# Shaping a minibinder for a DUF1806 protein

The target is a DUF1806 domain-containing protein from Bacillaceae.

Target sequence: MKPIIPNEIQEYLDQHANKDVYIHLETTTGAYNAHQNENSMTVVAFIRNAKFRYSLAKITGFGPFRVGLKMEEGWTYAEGLTDTTVDEQNRLILAGHHPDGKLAIALQISTVPFPS

Starting binder: HRRFAGRVEILGEVDPRSPETQQARLRGSTIAGRAEELAAAANRSLEALEAALVDVVEDLRRDFGDDITTYSIILRTPDGRYYLVRFRLYEVH

A model of the two together, with the target as the first chain:
């Protein structure tokens, strides 16, 4: 992965507006937080292979970044994003990491359904 | 000038990966960030979670021009269960 350049991400988001896309949005608890979370609550997201059609999308911030996707009935927000890649299938992957370097959040956008 | 308040409601236990849960979250705005901040607030009290969500949502509305007032998060409790939480923002005069 490489550091997010927000203008490049914004161009990708704009190119896919008003088209059917498929979304993964997942959070993970870091090893440090997992140890401390044995007796506490956590906040999670597990959106997998959801069919989206957003009319507007924005990336904001100066690092970590935020992304918002405007749907008909509401927005989908992901924050804490620092790194990106585009895979062999032209899927956009945005990620953020815990202080220990493990994945904390991933937002993925695909023009085709994700493999099961 | 203006102040906002919020109301948190625990809608019930869910399977967080089910299609039904995904559809419920998509009928409003979904927040998947600031997880440690929101969790810390939830662990103190429901009122602390409400206040933290007001702050998070106000930031998102400012950045994105969002005019939605219904938001959702999912809480995982220590016993491994998941709850869908609805947050509604309203203006206080």
């Amino acid at each position: 992965m490489k550091p997010i350049i927000p203008n490049e991400i914004q161009e990708y988001l704009d190119q896919h507006a008003n088209k059917d896309v498929y979304i993964h949005l997942e959070t993970t608890t870091g090893a440090y937080n997992a140890h401390q979370n044995e007796n506490s609550m956590t906040v999670v997201a597990f959106i997998r292979n959801a069919k989206f059609r957003y009319s507007l999308a924005k990336i904001t911030g100066f690092g970590p970044f935020r992304v918002g996707l405007k749907m008909e009935e509401g927005w989908t927000y992901a924050e804490g994003l620092t790194d990106t890649t585009v895979d062999e299938q032209n899927r956009l992957i945005l990620a953020g990491h815990h202080p220990d370097g493990k994945l904390a959040i991933a937002l993925q956008i695909s023009t085709v359904p994700f493999p099961s | 000038h203006r102040r906002f308040a919020g109301r948190v409601e625990i809608l019930g236990e869910v399977d967080p990966r089910s299609p039904e849960t995904q559809q419920a979250r998509l009928r409003g705005s979904t927040i998947a960030g600031r997880a440690e901040e929101l969790a810390a607030a939830a662990n103190r009290s429901l009122e602390a979670l409400e206040a933290a969500l007001v702050d998070v949502v106000e930031d998102l509305r400012r950045d994105f021009g969002d005019d939605i007032t219904t938001y959702s998060i999912i809480l995982r409790t220590p016993d491994g269960r998941y709850y869908l939480v609805r947050f509604r923002l309203y203006e206080v005069h």

All structures and binding effects described here are computed, and none is measured.

## Contacts around target Trp75 and Val44

Is Ser29→Tyr + Glu36→Lys + Arg76→Leu in the binder likely to strengthen binding? No, it probably weakens it greatly. Ser29's hydrogen bond to the target's Trp75 backbone disappears, as does Glu36's to target Asn33. Leu76 keeps the backbone pairing with target Thr42 and adds contact with Val44, apparently without compensating. The starting binder remains the running best.

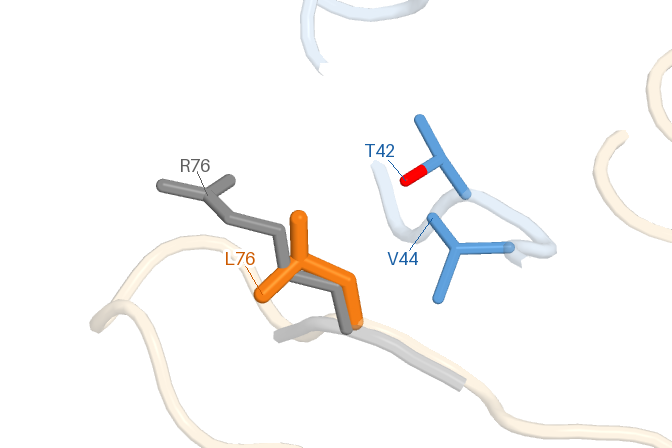
Arg76→Leu beside target Thr42 and Val44, with the old side chain gray, the new one orange and target residues blue. Throughout, dashed lines are the polar contacts of just the one model drawn; the text follows the consensus of the predictions, so the two can differ.

Does Gly33→His + Leu60→Lys + Ile73→Val help or hurt? It hurts predicted binding badly. No reliable bound arrangement emerges, so the new contacts are unknown. In the running best, Leu60 rests against target Tyr77 and Ile73 against target Val43. Charging one hydrophobic contact and shortening the other may both be costly.

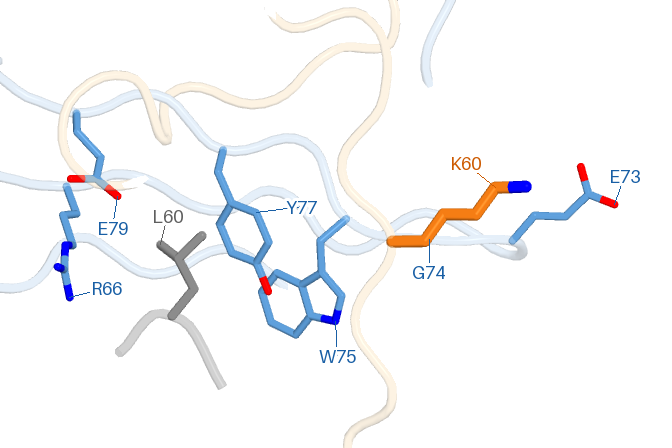
Leu60→Lys, overlaid on the earlier pose, near target Arg66, Trp75 and Tyr77.

Does the Ile73→Lys + Ile74→Arg + Arg76→His variant bind more tightly than the running best? No, it is predicted to bind far less tightly, and its placement is uncertain. The two isoleucines normally meet target Val43 and Val44, a nonpolar surface that probably suits charged side chains poorly.

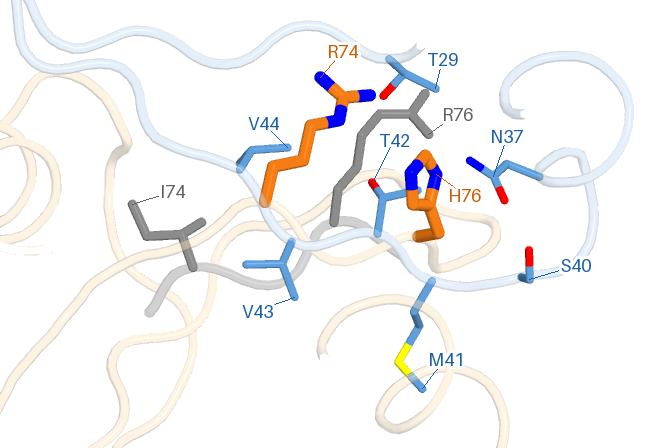
Arg76→His and Ile74→Arg, overlaid on the earlier pose, near target Thr42, Val43 and Val44.

## The edge of the target's Trp75–Glu79 strand

Would Arg27→Val + Ile31→Leu make the binder hold the target any differently? Yes, more weakly, by prediction. Before and after, position 27 only grazes target Glu73, and position 31 target Tyr77. Losing a positive charge near a glutamate may matter, but the contacts offer no clear explanation.

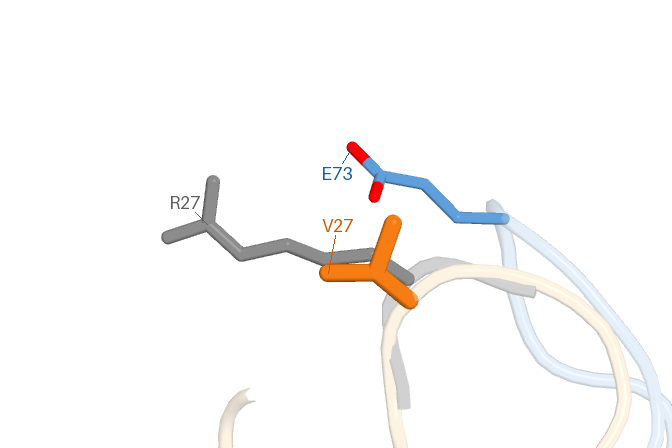
Arg27→Val near target Glu73.

Is the Gly28→Trp + Thr30→Leu variant worse at binding than the running best? No, it is predicted to be better, and it becomes the running best. Leu30 keeps the backbone hydrogen bonds to target Trp75 and Tyr77 while reaching target Ile47, a suitably hydrophobic partner. Trp28 only skims the surface, and binder Leu26 gains contact with target Met71. This step alone cannot apportion the credit.

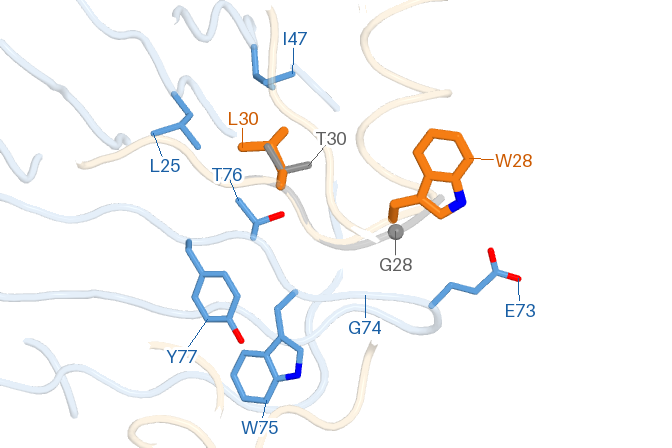
Thr30→Leu and Gly28→Trp near target Ile47, Trp75, Thr76 and Tyr77.

Would Leu30→Met + Leu60→Arg disrupt binding? Yes, predicted binding is severely disrupted, and the binder cannot be placed with confidence. Methionine keeps position 30 hydrophobic, whereas arginine brings charge to where Leu60 meets target Tyr77. The earlier lysine variant makes position 60 the likelier cause, though neither step isolates it.

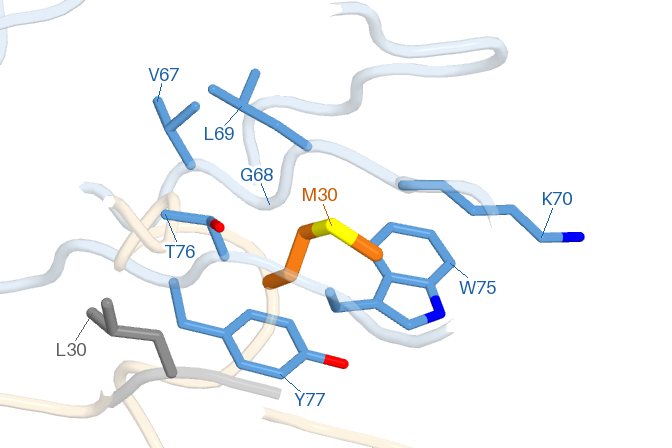
Leu30→Met, overlaid on the earlier pose, near target Trp75, Thr76 and Tyr77.

Is Leu30→Thr + Leu60→Met + Asp66→Pro likely to strengthen binding? No, it probably weakens it sharply. Thr30 retains the backbone pairing but loses contact with target Ile47 and Thr76, while Met60 still meets target Tyr77. Pro66 gives up aspartate's contacts with target Trp75 and Tyr77, including a hydrogen bond, and its rigid ring may distort the binder's loop.

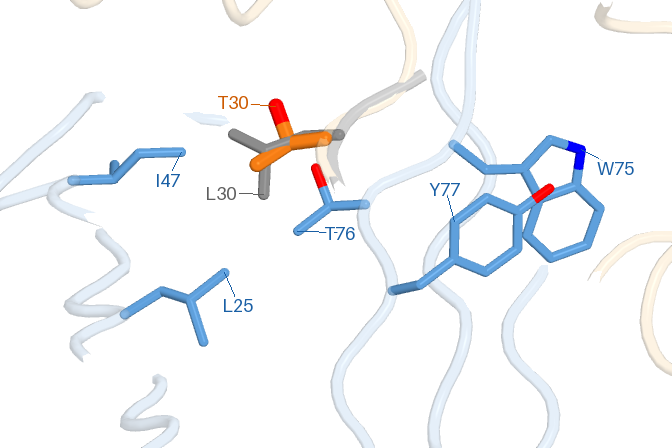
Leu30→Thr near target Ile47, Trp75, Thr76 and Tyr77.

## The rim and the nearby hydrophobic patches

Does Arg34→Tyr + Glu36→Phe help or hurt? Neither: predicted binding is about the same, so the running best stays. Tyr34 keeps contact with target Glu79 and removes a like charge near target Arg66, while Phe36 loses the hydrogen bond to target Asn33. These effects may cancel, or both may be small.

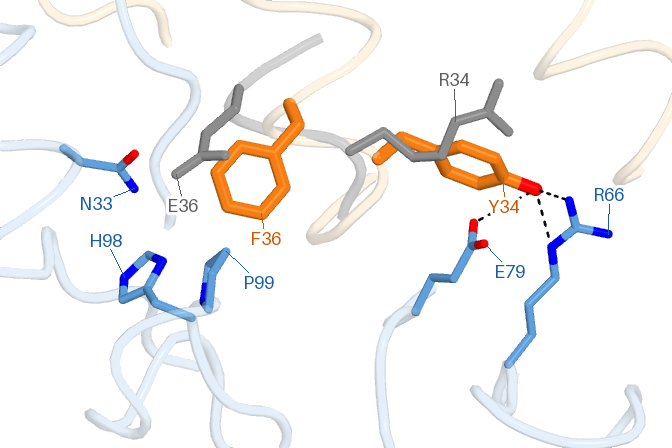
Arg34→Tyr and Glu36→Phe near target Asn33, Arg66 and Glu79.

Does the Arg17→Lys + Leu38→Ala variant bind more tightly than the running best? No, less tightly, according to the prediction. Lys17 still lies against target Phe46, but its charge sits close to target Arg48. Ala38 loses leucine's light touch on target Val43, and binder Leu26 parts from target Met71. Either swap could be responsible.

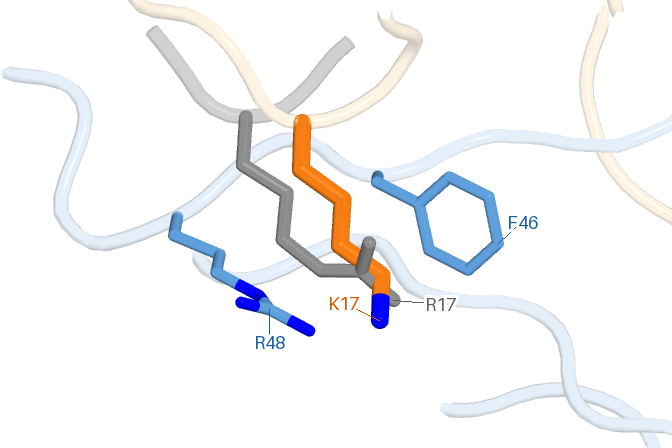
Arg17→Lys near target Phe46 and Arg48.

Would Gln23→Arg change how well the binder holds the target? No, predicted binding is essentially unchanged, and the swap is not kept. Neither side chain makes lasting contact with the target from this helix position, which plausibly explains the tolerance.

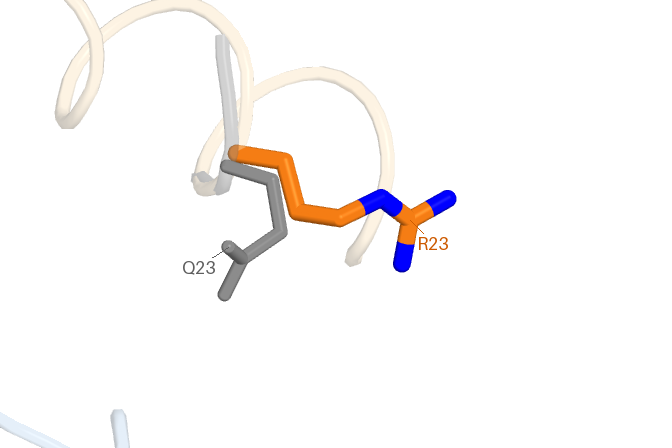
Gln23→Arg, with no target residue close enough to draw.

Is the Leu30→Ile + Ile68→Val + Ile74→Met variant worse at binding than the running best? No, it is computed to be about equivalent, and is not adopted. Ile30 loses target Ile47 but keeps its backbone pairing. Val68 still meets target Gly74, and Met74 still pairs with and leans on target Val44. These sites seem to accept modest hydrophobic exchanges.

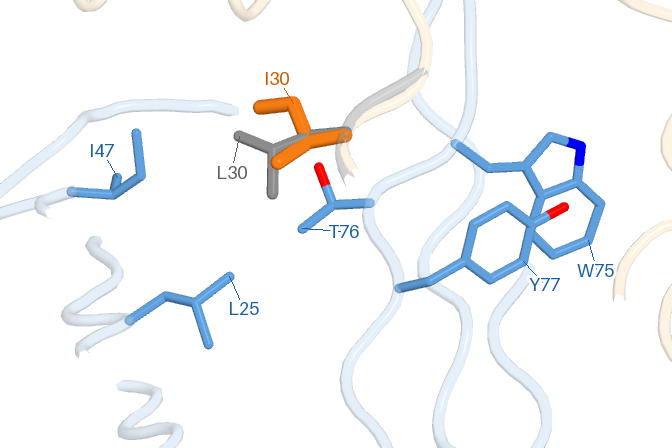
Leu30→Ile near target Leu25, Ile47 and Thr76.

Would Arg17→Lys + Ile73→Leu disrupt binding? No, predicted binding looks undisturbed, and the running best stands. Lys17 keeps contact with target Phe46, this time without approaching Arg48, and Leu73 eases away from target Val43. Since lysine is tolerated here, suspicion for the earlier loss shifts toward Leu38→Ala.

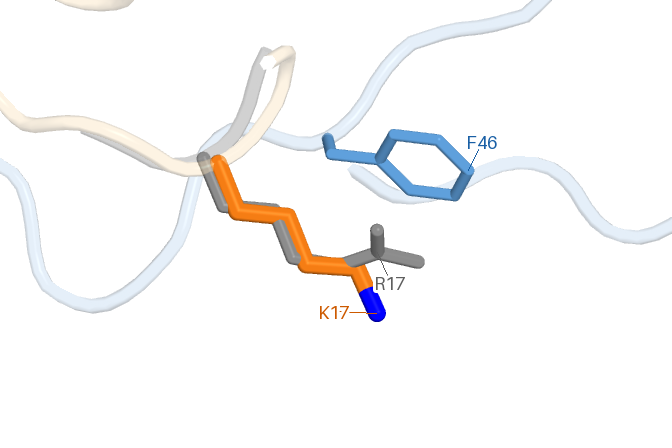
Arg17→Lys beside target Phe46.

## The paired strands and their flanking loops

Is Arg17→Leu + Ser29→Ile + Asn43→Ser likely to strengthen binding? No, it probably makes it far weaker. Leu17 still meets target Phe46, and Ser43 keeps the hydrogen bond to target Met41 while losing contact with Ser40. Ile29 has no hydroxyl and loses the hydrogen bond to the target's Trp75 backbone. That echoes the Tyr29 variant, although other swaps accompany both.

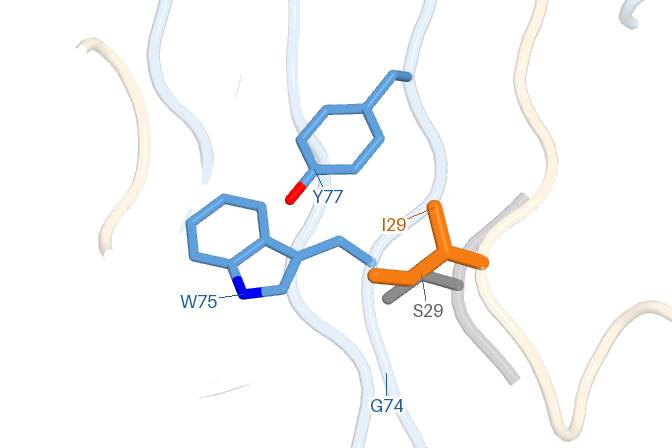
Ser29→Ile near target Gly74, Trp75 and Tyr77.

Does Trp28→Gly help or hurt? Neither, by prediction, so Trp28 stays in the running best. Both residues merely brush target Gly74 and Trp75. The large ring seems dispensable, which suggests that Leu30 supplies the gain seen when the two enter together.

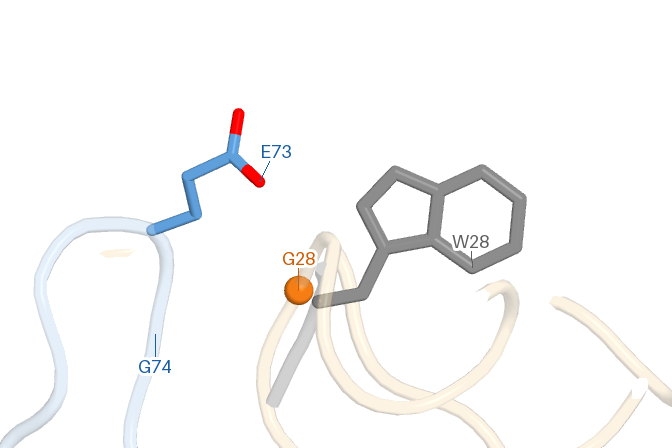
Trp28→Gly near target Glu73 and Gly74.

Does the Tyr71→Leu variant bind more tightly than the running best? Yes, it is predicted to, and it is carried forward. Tyr71 hardly reaches target Tyr77, whereas Leu71 settles against it, and binder Ile31 gains contact with target Tyr77 and Glu79. The smaller side chain probably allows a snugger fit, outweighing the loss of binder Asp59's salt bridge to target Arg66 and binder Asp66's hydrogen bond to target Tyr77.

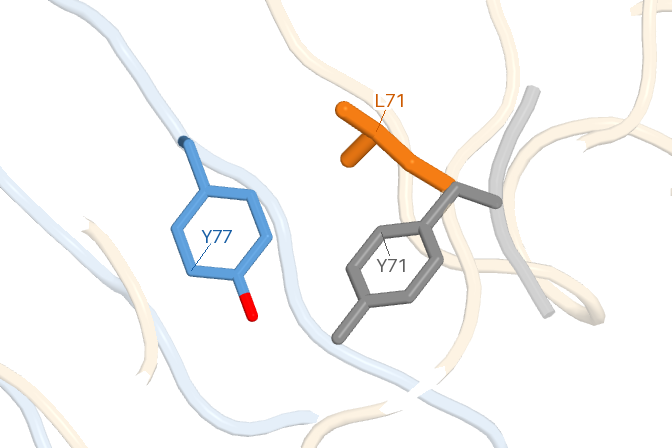
Tyr71→Leu beside target Tyr77.

Would Arg76→Leu leave the binder holding the target any differently? Yes, far more weakly in the prediction. The backbone pairing with target Thr42 survives and leucine adds contact with Val44, so the local contacts do not explain the drop. Arginine's charge or reach may matter. The same swap could account for much of the first step's loss.

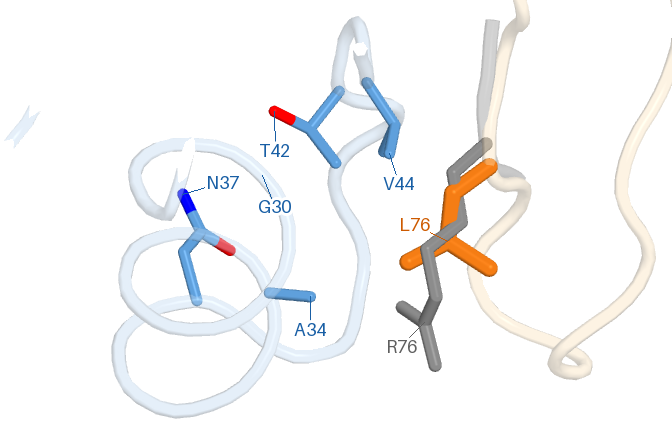
Arg76→Leu near target Asn37, Thr42 and Val44.

Is the Trp28→Gly + Leu30→Thr + Ala35→Ser variant worse at binding than the running best? No, it is predicted to be better, and it takes over. Ser35 keeps alanine's contact with target Val43 and adds a hydrogen bond to its backbone, while binder Arg25 bonds to the backbone of target Val44. Thr30 loses target Ile47, but binder Leu26 picks it up. Serine's small hydroxyl is a plausible source of the gain, though it is not tested alone.

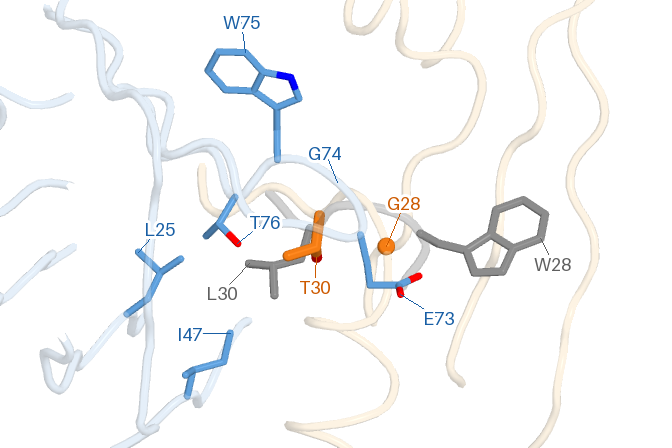
Leu30→Thr and Trp28→Gly near target Ile47, Gly74, Trp75 and Thr76.

Would Leu26→Ile + Ser29→His disrupt binding? Yes, modelled binding is heavily disrupted. Ile26 keeps target Ile47 and Phe52 but loses Met71. His29 retains the hydrogen bond to the target's Trp75 backbone, so losing that bond cannot explain every setback involving position 29. Added bulk is common to all its replacements and may strain the fit.

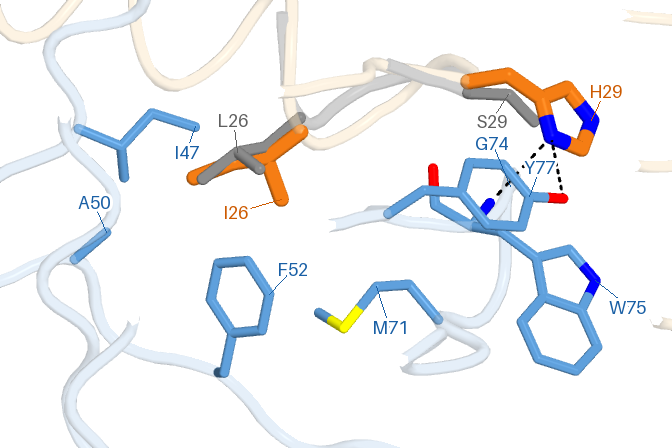
Leu26→Ile and Ser29→His near target Ile47, Phe52, Met71 and Trp75.

## The whole interface

The overall best design differs from the start by Ala35→Ser + Tyr71→Leu, with positions 28 and 30 back at their original residues. It is predicted to bind far better, through a confidently modelled interface.

Its sequence: HRRFAGRVEILGEVDPRSPETQQARLRGSTIAGRSEELAAAANRSLEALEAALVDVVEDLRRDFGDDITTLSIILRTPDGRYYLVRFRLYEVH

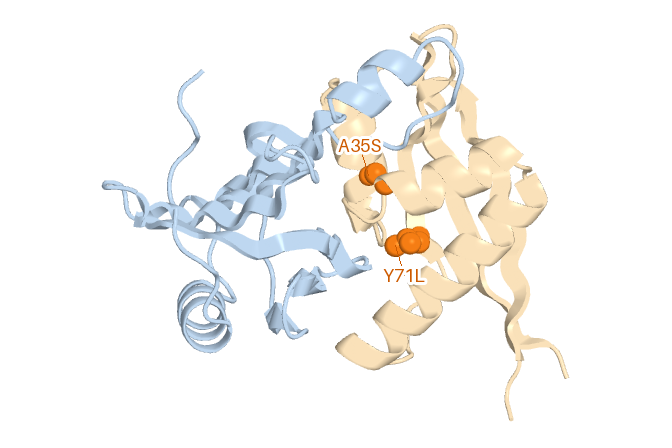
The final complex, with the target pale blue, the binder pale orange and side chains that differ from the start as orange spheres.

The predictions favor a binder that pairs backbones with two stretches of the target. Binder Thr30 and Ala32 run along target Trp75–Glu79, and binder Ile74 and Arg76 along target Thr42–Val44.

Around that frame, they favor hydrophobic side chains: leucines at binder positions 60 and 71 against target Tyr77, Leu26 against target Ile47, Phe52 and Met71, and nonpolar residues at 73 and 74 over the target's valines. Binder Asp63 and Phe64 also make broad contact, though neither is varied. Small, hydrogen-bonding serines appear to suit binder positions 29 and 35, while 23 and 28 tolerate the alternatives tried.

The clearest swap to avoid is Arg76→Leu. Less certainly, because the evidence comes from combined swaps, the predictions also disfavor bulk at binder position 29, proline at 66, and positive charge at 60, 73 or 74.